User: The target is acyl-CoA binding domain containing 7 from Nothobranchius furzeri, and the binder is an antibody Fv.

Target: LTETQFLMINLIIIIRIKNNKLCIFWKPTNEELLTLYGLYKQVLVGDVNTERPTVDPTGKAKWDAWQSRKGMSKDDAMATYITEANGIISKYGM

Starting antibody: VH: EVQLLESGGGLVQPGGSLRLSCAASGFTFDAYFMAWVRQAPGKGLEWVSLLNDDGILSYYADSVKGRFTISRDNSKNTLFLQMNRLRVEDTAVYFCVRANFLLLNAIDLWGRGTLVTVSS VL: DIQMTQSPSTLSASVGDRVTMTCRASQTVSNFLAWYQQKPGKAPKLLIYQADNLESGIPSRFSGSGSGTEFTLTISSLQPDDVATYYCQQSFGAPTFGLGTKVEIK

The two are predicted to dock like this:
Amino acid sequence: LTETQFLMINLIIIIRIKNNKLCIFWKPTNEELLTLYGLYKQVLVGDVNTERPTVDPTGKAKWDAWQSRKGMSKDDAMATYITEANGIISKYGM
Amino acid sequence: EVQLLESGGGLVQPGGSLRLSCAASGFTFDAYFMAWVRQAPGKGLEWVSLLNDDGILSYYADSVKGRFTISRDNSKNTLFLQMNRLRVEDTAVYFCVRANFLLLNAIDLWGRGTLVTVSS
Amino acid sequence: DIQMTQSPSTLSASVGDRVTMTCRASQTVSNFLAWYQQKPGKAPKLLIYQADNLESGIPSRFSGSGSGTEFTLTISSLQPDDVATYYCQQSFGAPTFGLGTKVEIK
Repeated sequence: LTETQFLMINLIIIIRIKNNKLCIFWKPTNEELLTLYGLYKQVLVGDVNTERPTVDPTGKAKWDAWQSRKGMSKDDAMATYITEANGIISKYGM
Repeated sequence: EVQLLESGGGLVQPGGSLRLSCAASGFTFDAYFMAWVRQAPGKGLEWVSLLNDDGILSYYADSVKGRFTISRDNSKNTLFLQMNRLRVEDTAVYFCVRANFLLLNAIDLWGRGTLVTVSS
Repeated sequence: DIQMTQSPSTLSASVGDRVTMTCRASQTVSNFLAWYQQKPGKAPKLLIYQADNLESGIPSRFSGSGSGTEFTLTISSLQPDDVATYYCQQSFGAPTFGLGTKVEIK
């Protein structure tokens, strides 16, 4: 799995390695998805560089998840993303 | 009010170009992945292109790769599709759509569509 | 790309009937599967996301099931307002749609 495939939109980010086993399903929580989202933004963009949204609860939650990773290097965010994704995969027995 | 409004469709000859625009309002545009989906007359839905929330990562259906370019301007809440070297088979209603990462990128908001007709 | 095969292509049923349609993926898509309803001349709307979660505002007679490669959309009691074409779409790989199931009333 290449870095580019790892960062591709939602499919590759989360489960590629485990799908060789024909997993029945994984149902991530909003918290798990927001954790991955925050790290994804930190990898791709770096530190939060926008103002917190005032409307749109989804936008606020995503911004907060990203802001919580402020100061992490892109390499550290990538490593943490992989660790968190693998932890989620392990939790669901996939 | 949460909405997406496409514009820029029309009649064009094969080999021509068009630029579609999609104005977003009522939500935090830069927090969402955006995409274009098209529907040829009387046919099903076809995914065309997807763009992440910052506009850095883009993906294209094989049928349009190299000819179409998706982009966004987050300061103006606008999504674009530049369509070059148009073919008759590109004739379709083009929908601007919002994908939600928290729903595993299901499309939770659709525009009304704009018609592109490619004809001699 | 991941191919999505929907069946049947057309489905006719009476008001009140239980209606079931299927969607099959050429390889696993886990639960990265959504269902959309499209009425003639209108944009589609989201019914089901993550294979079995009902979108807000969608009637409870709609339900989804399945994971991996085989998925089902069910309408427990068909209503006139449900006449439409239904599409599945996977978001596990580069997004692709099925060809649709057109639901009609006899």

What is the site like?

Expert: It is largely helical, including target L33, Y37, Y40, K41 and K62, with loops contributing W26, K27 and D56. Numbering is sequential along each chain. All structures and outcomes here are computed, so real binding may differ. Each mutant is built on and compared with the baseline, the best design so far.

User: Light-chain F32 packs against target W26, and light-chain S91 grazes target N10. Is light-chain F32M/S91D predicted to weaken or strengthen association?

Expert: Weaken it. No reliable pose emerges. Losing the ring or adding a charge could be responsible.

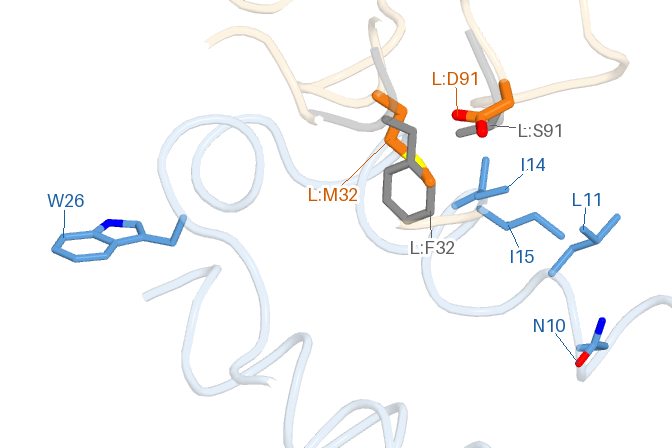
Light-chain F32M/S91D near target N10 and W26, with old side chains gray, new ones orange and target residues blue. The close-ups each come from a single predicted structure, whose polar contacts are dashed; the text goes by what most predictions agree on, which may be fewer bonds.

User: Heavy-chain D53 hydrogen-bonds to target Y37 and Y40 and salt-bridges K41; heavy-chain L102 contacts target L33, L34 and K62. Does heavy-chain D53N/L102M enhance predicted binding?

Expert: No, it is greatly diminished, and the pose is uncertain. Asparagine keeps aspartate's shape without its charge, a plausible cost, though methionine may also fit poorly.

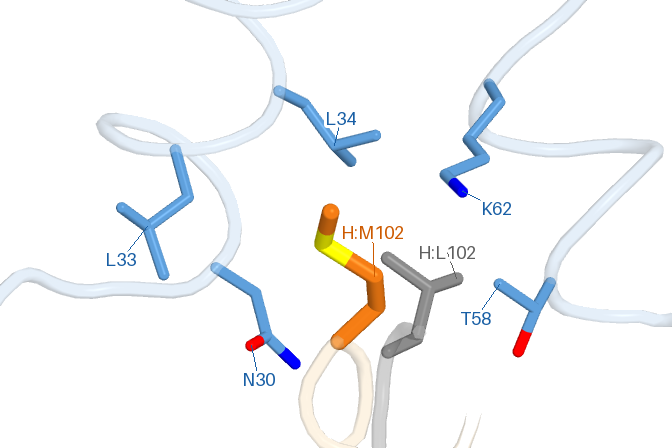
Heavy-chain L102M beside target L33, L34 and K62.

User: Heavy-chain N105 hydrogen-bonds to target N10. Up, down or flat: where does predicted binding go with heavy-chain N105S/light-chain F32T?

Expert: Sharply down, without a dependable pose. Both side chains shrink, and threonine probably covers target W26 poorly.

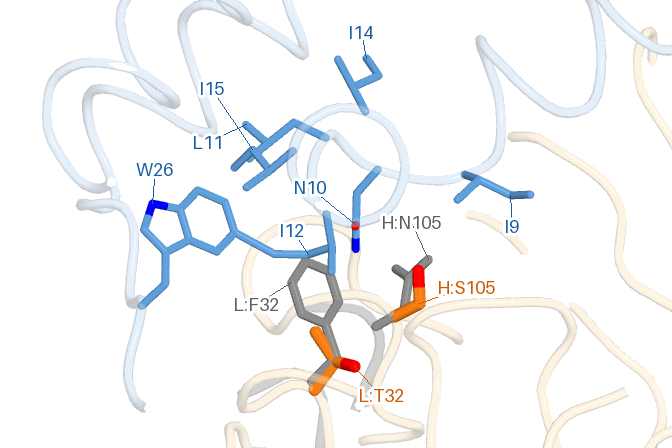
Heavy-chain N105S/light-chain F32T near target N10 and W26.

User: Light-chain D52 salt-bridges target K27, while light-chain N53 has no stable contact. Does light-chain D52G/N53T improve predicted recognition?

Expert: No, it worsens greatly, leaving the placement unresolved. Glycine removes the acid and may loosen the loop, making it the likelier cause.

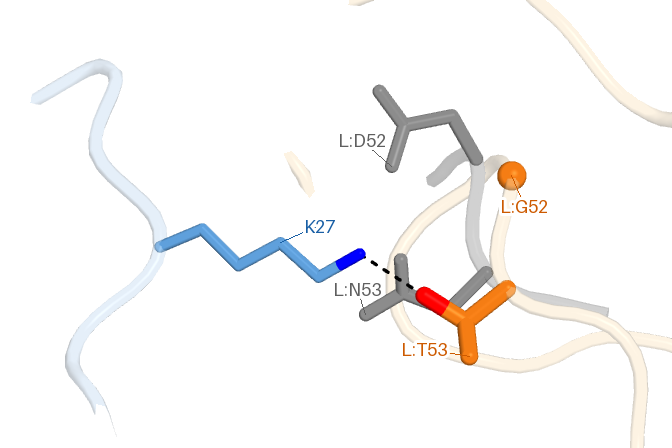
Light-chain D52G/N53T beside target K27.

User: Heavy-chain D53S/light-chain G93Q changes the aspartate facing target K41 and a glycine with no regular contact. What's the predicted verdict?

Expert: Unfavorable: much weaker binding and no trustworthy pose. Serine is short and neutral, so it probably cannot replace aspartate's polar network.

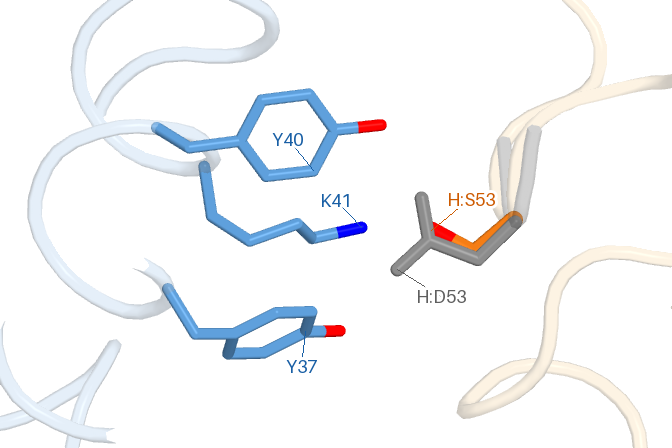
Heavy-chain D53S, overlaid on the baseline pose, with target Y37, Y40 and K41.

User: Heavy-chain L50 has no consistent contact. True or false: heavy-chain L50M/D53F strengthens predicted binding.

Expert: False; it gets far weaker, with no settled pose. Phenylalanine offers neither charge nor hydrogen bonds. The shared losses implicate heavy-chain D53, although each includes another mutation.

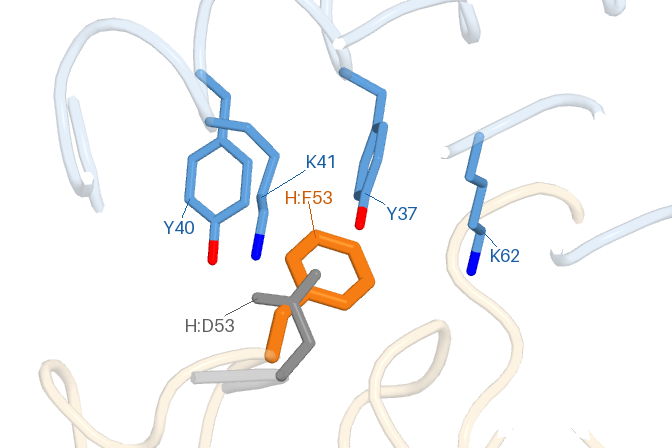
Heavy-chain D53F, overlaid on the baseline pose, with target Y37, Y40 and K41.

User: Heavy-chain L57 touches target L7 and L44; heavy-chain F101 touches target N10, L33 and Y37. Should heavy-chain L57M/F101I weaken or strengthen the modelled association?

Expert: Weaken it, and the pose is doubtful. Both positions stay hydrophobic, so shape may matter, perhaps the flat ring against target Y37.

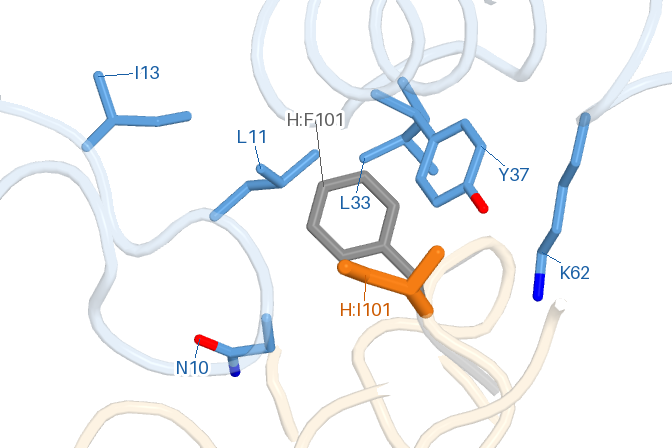
Heavy-chain F101I near target N10, L33 and Y37.

User: Heavy-chain Y32 hydrogen-bonds to target D56 and rests against T58. Is predicted binding enhanced by heavy-chain Y32K?

Expert: No, it is severely diminished, with no convincing pose. Lysine could in principle pair with target D56, but it loses the ring and may repel nearby target K62.

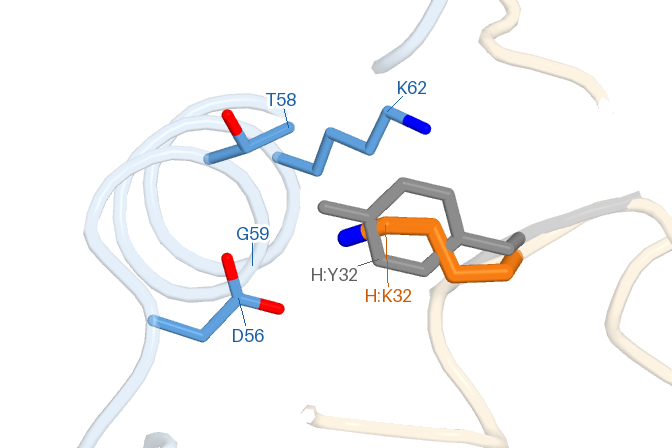
Heavy-chain Y32K, overlaid on the baseline pose, with target D56, T58 and K62.

User: Heavy-chain N105S/light-chain G93S changes target N10's hydrogen-bond partner and the non-contacting glycine. Is the prediction up, down or flat?

Expert: Far down, with the pose undetermined. Serine may be too small at heavy-chain 105, or the light-chain loop may need glycine's flexibility.

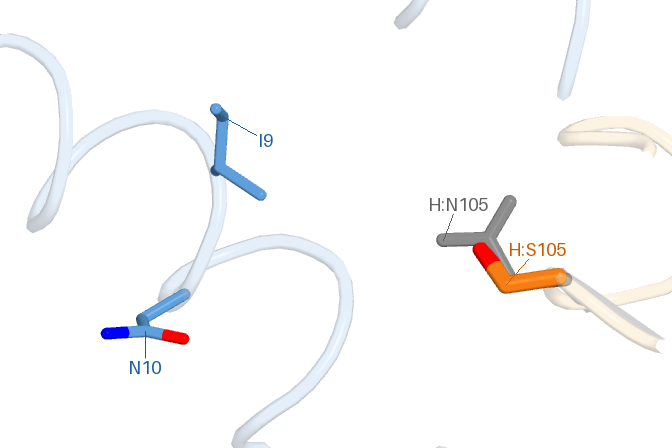
Heavy-chain N105S beside target I9 and N10.

User: Does heavy-chain L50Y, at a position without steady contact, improve predicted recognition?

Expert: No; recognition is about the same. Tyrosine finds no lasting partner either, which probably explains it, though heavy-chain L102 loses contact with target K62. The starting design remains the baseline.

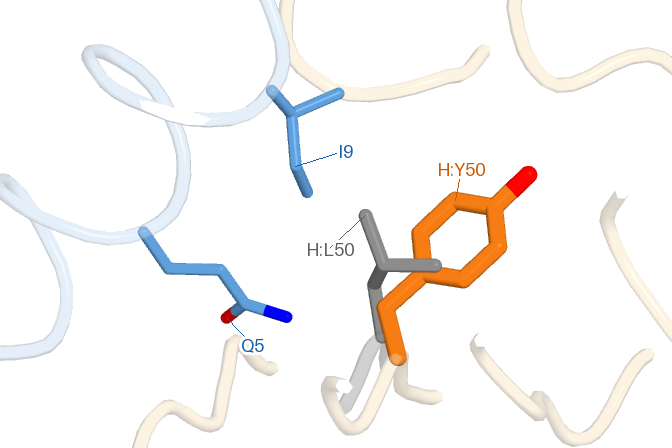
Heavy-chain L50Y near target Q5 and I9.

User: Heavy-chain A31 hydrogen-bonds through its backbone to target K62; light-chain F92 brushes target I12 and I15. What's the predicted verdict on heavy-chain A31F/light-chain F92V?

Expert: Favorable: much stronger binding, making this the baseline. Heavy-chain F31 keeps the backbone bond and packs among target Y37, K41, P53, G59, K62, W63 and W66. Light-chain V92 settles against target I12 and I15, while heavy-chain Y32 loses its contacts. Filling an aromatic pocket probably helps, though valine may share the credit.

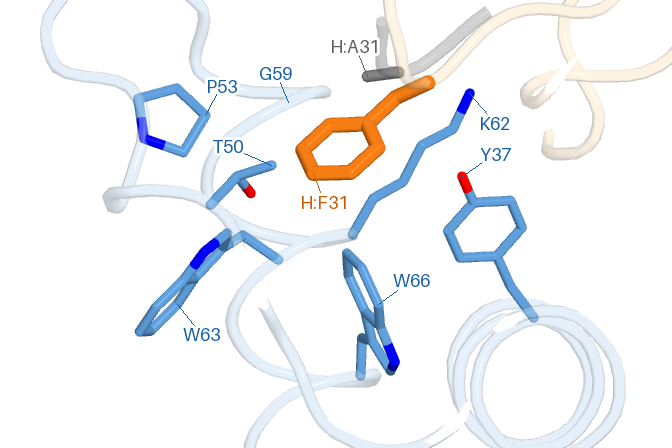
Heavy-chain A31F among target Y37, P53, K62, W63 and W66.

User: Heavy-chain N100 now hydrogen-bonds to target K62. True or false: heavy-chain N100E strengthens predicted binding.

Expert: True, binding improves, and the mutation joins the baseline. Glutamate forms a salt bridge with target K62, likely helped by its charge and longer reach. Light-chain S30 also gains hydrogen bonds to the backbone of target I24 and W26.

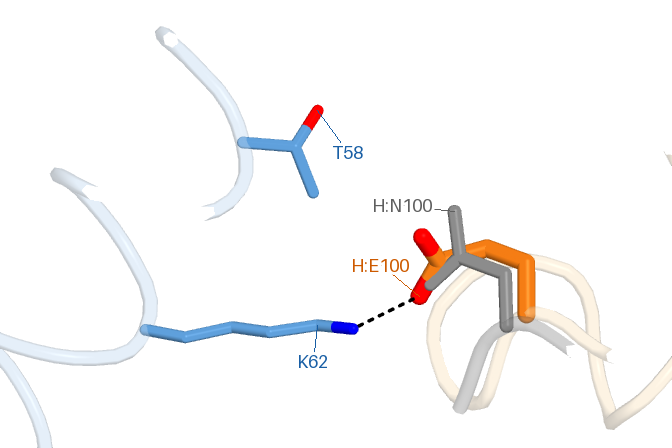
Heavy-chain N100E beside target T58 and K62.

User: Heavy-chain F33 contacts target L11 and Y40; heavy-chain Y59 packs against and hydrogen-bonds to target N10. Does heavy-chain F33Y/Y59Q weaken or strengthen predicted association?

Expert: Neither, so it is not kept. Heavy-chain Y33 adds a hydrogen bond to target Y40, while heavy-chain Q59 loses touch with the target. These effects may cancel.

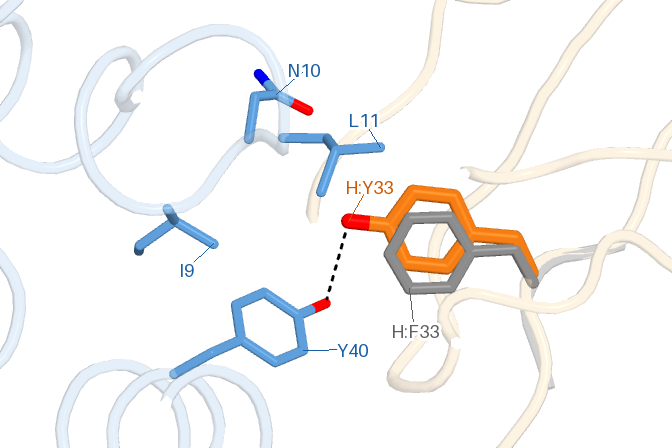
Heavy-chain F33Y near target L11 and Y40.

User: Heavy-chain F31 sits by target W63 and W66; light-chain F32 contacts target I13 and W26. Does heavy-chain F31A/light-chain F32Y enhance predicted binding?

Expert: No, it is diminished. Alanine retains only the backbone bond to target K62, while tyrosine still touches target W26 and picks up I12. The emptied pocket is the likelier cause, though not tested alone.

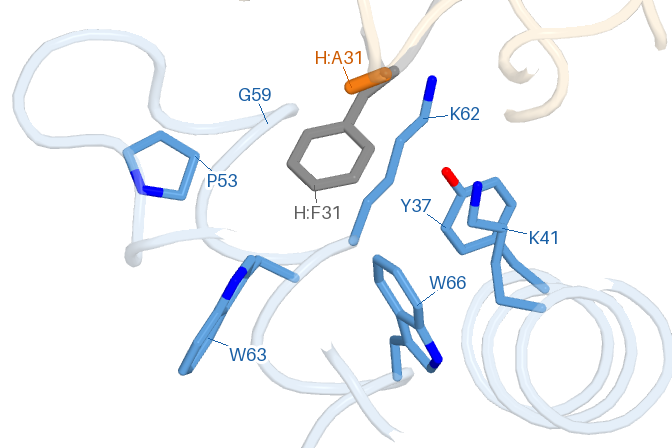
Heavy-chain F31A among target Y37, K62, W63 and W66.

User: Heavy-chain L104 touches target I13 and L33; light-chain N31 hydrogen-bonds to target W26's backbone. Up, down or flat for predicted binding with heavy-chain L104N/light-chain N31H?

Expert: Flat, so the baseline stands. Asparagine only skims target P28 and L33, while histidine trades the hydrogen bond for packing against target F25 and K27. That packing, and heavy-chain Y32 regaining target D56, may offset the losses.

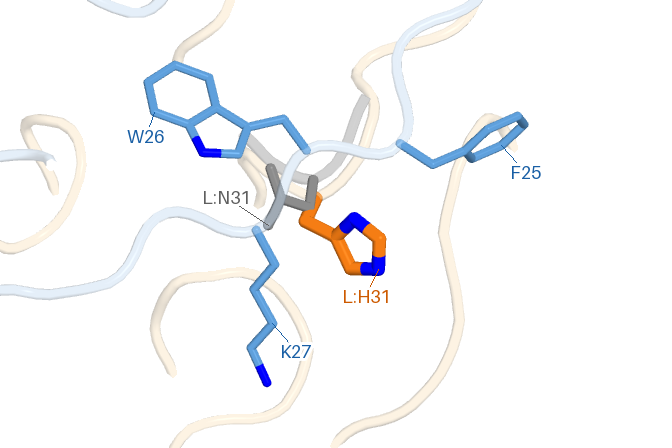
Light-chain N31H beside target F25, W26 and K27.

User: Heavy-chain L103 has no stable contact, and heavy-chain N105 now lies against target I13. Does heavy-chain L103K/N105M improve predicted recognition?

Expert: Yes, it improves, and both mutations enter the baseline. Neither new residue steadily touches the target, so direct contacts do not explain it. Heavy-chain Y32 gains a hydrogen bond to target D56, and light-chain N53 one to target K27, possibly through a loop adjustment.

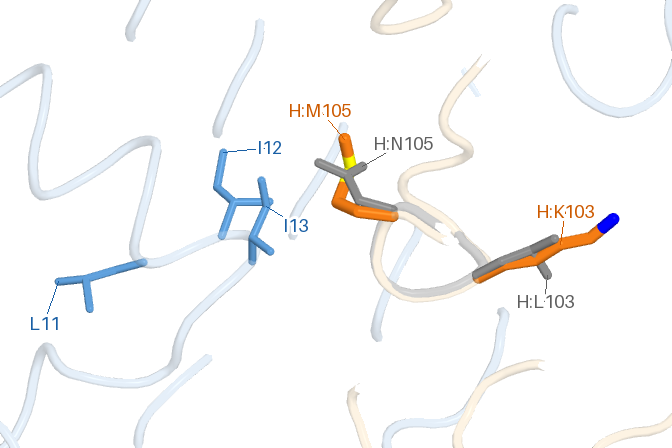
Heavy-chain L103K/N105M near target L11, I12 and I13.

User: Heavy-chain T28 packs against target P53 and D56 and hydrogen-bonds to D56; heavy-chain F33 contacts target Y40. What's the predicted verdict on heavy-chain T28D/F33L?

Expert: Indifferent: no real change, so it is not kept. Aspartate hydrogen-bonds to the backbone of target V55 and D56 but brings like charges together. Leucine loses target Y40, which heavy-chain F101 picks up, and heavy-chain D53 loses its salt bridge. Gains and losses may balance.

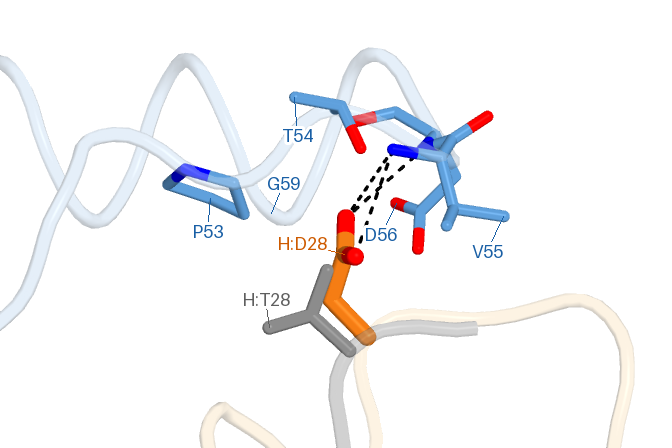
Heavy-chain T28D near target P53, V55 and D56.

User: Which design is best overall?

Expert: The one carrying heavy-chain A31F/N100E/L103K/N105M and light-chain F92V. It is predicted to bind far better than the start, with a confidently modelled interface.

Final antibody: VH: EVQLLESGGGLVQPGGSLRLSCAASGFTFDFYFMAWVRQAPGKGLEWVSLLNDDGILSYYADSVKGRFTISRDNSKNTLFLQMNRLRVEDTAVYFCVRAEFLKLMAIDLWGRGTLVTVSS VL: DIQMTQSPSTLSASVGDRVTMTCRASQTVSNFLAWYQQKPGKAPKLLIYQADNLESGIPSRFSGSGSGTEFTLTISSLQPDDVATYYCQQSVGAPTFGLGTKVEIK

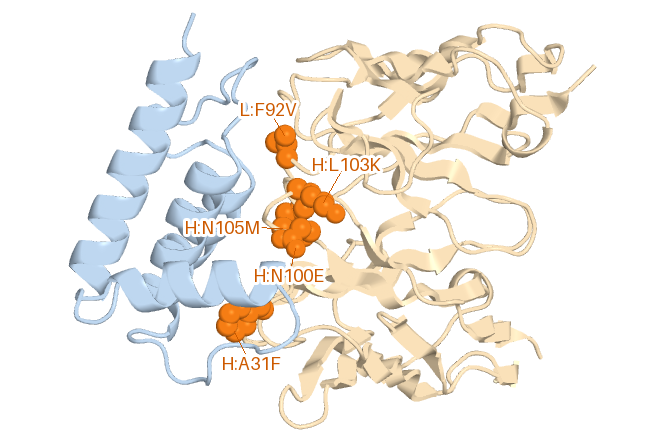
The final complex, with the target pale blue, the binder pale orange and side chains differing from the start as orange spheres.

User: What does this target want from a binder?

Expert: The predictions favor an aromatic ring at heavy-chain 31 against target P53, W63 and W66, and acids facing the target's lysines: heavy-chain E100 at K62, heavy-chain D53 and D54 at K41, and light-chain D52 at K27. Heavy-chain D53 also hydrogen-bonds to target Y37 and Y40, so its role probably goes beyond charge.

They also favor keeping hydrophobic heavy-chain F101 and L102 against the helix bearing target L33 and Y37, light-chain F32 against target W26, and heavy-chain Y32 by target D56. Heavy-chain 33, 50 and 104 appear more tolerant.

They disfavor lysine at heavy-chain 32 and, on evidence from paired mutations, removing the acid at heavy-chain 53 or light-chain 52, losing the ring at heavy-chain 31 or 101 or light-chain 32, and serine at heavy-chain 105.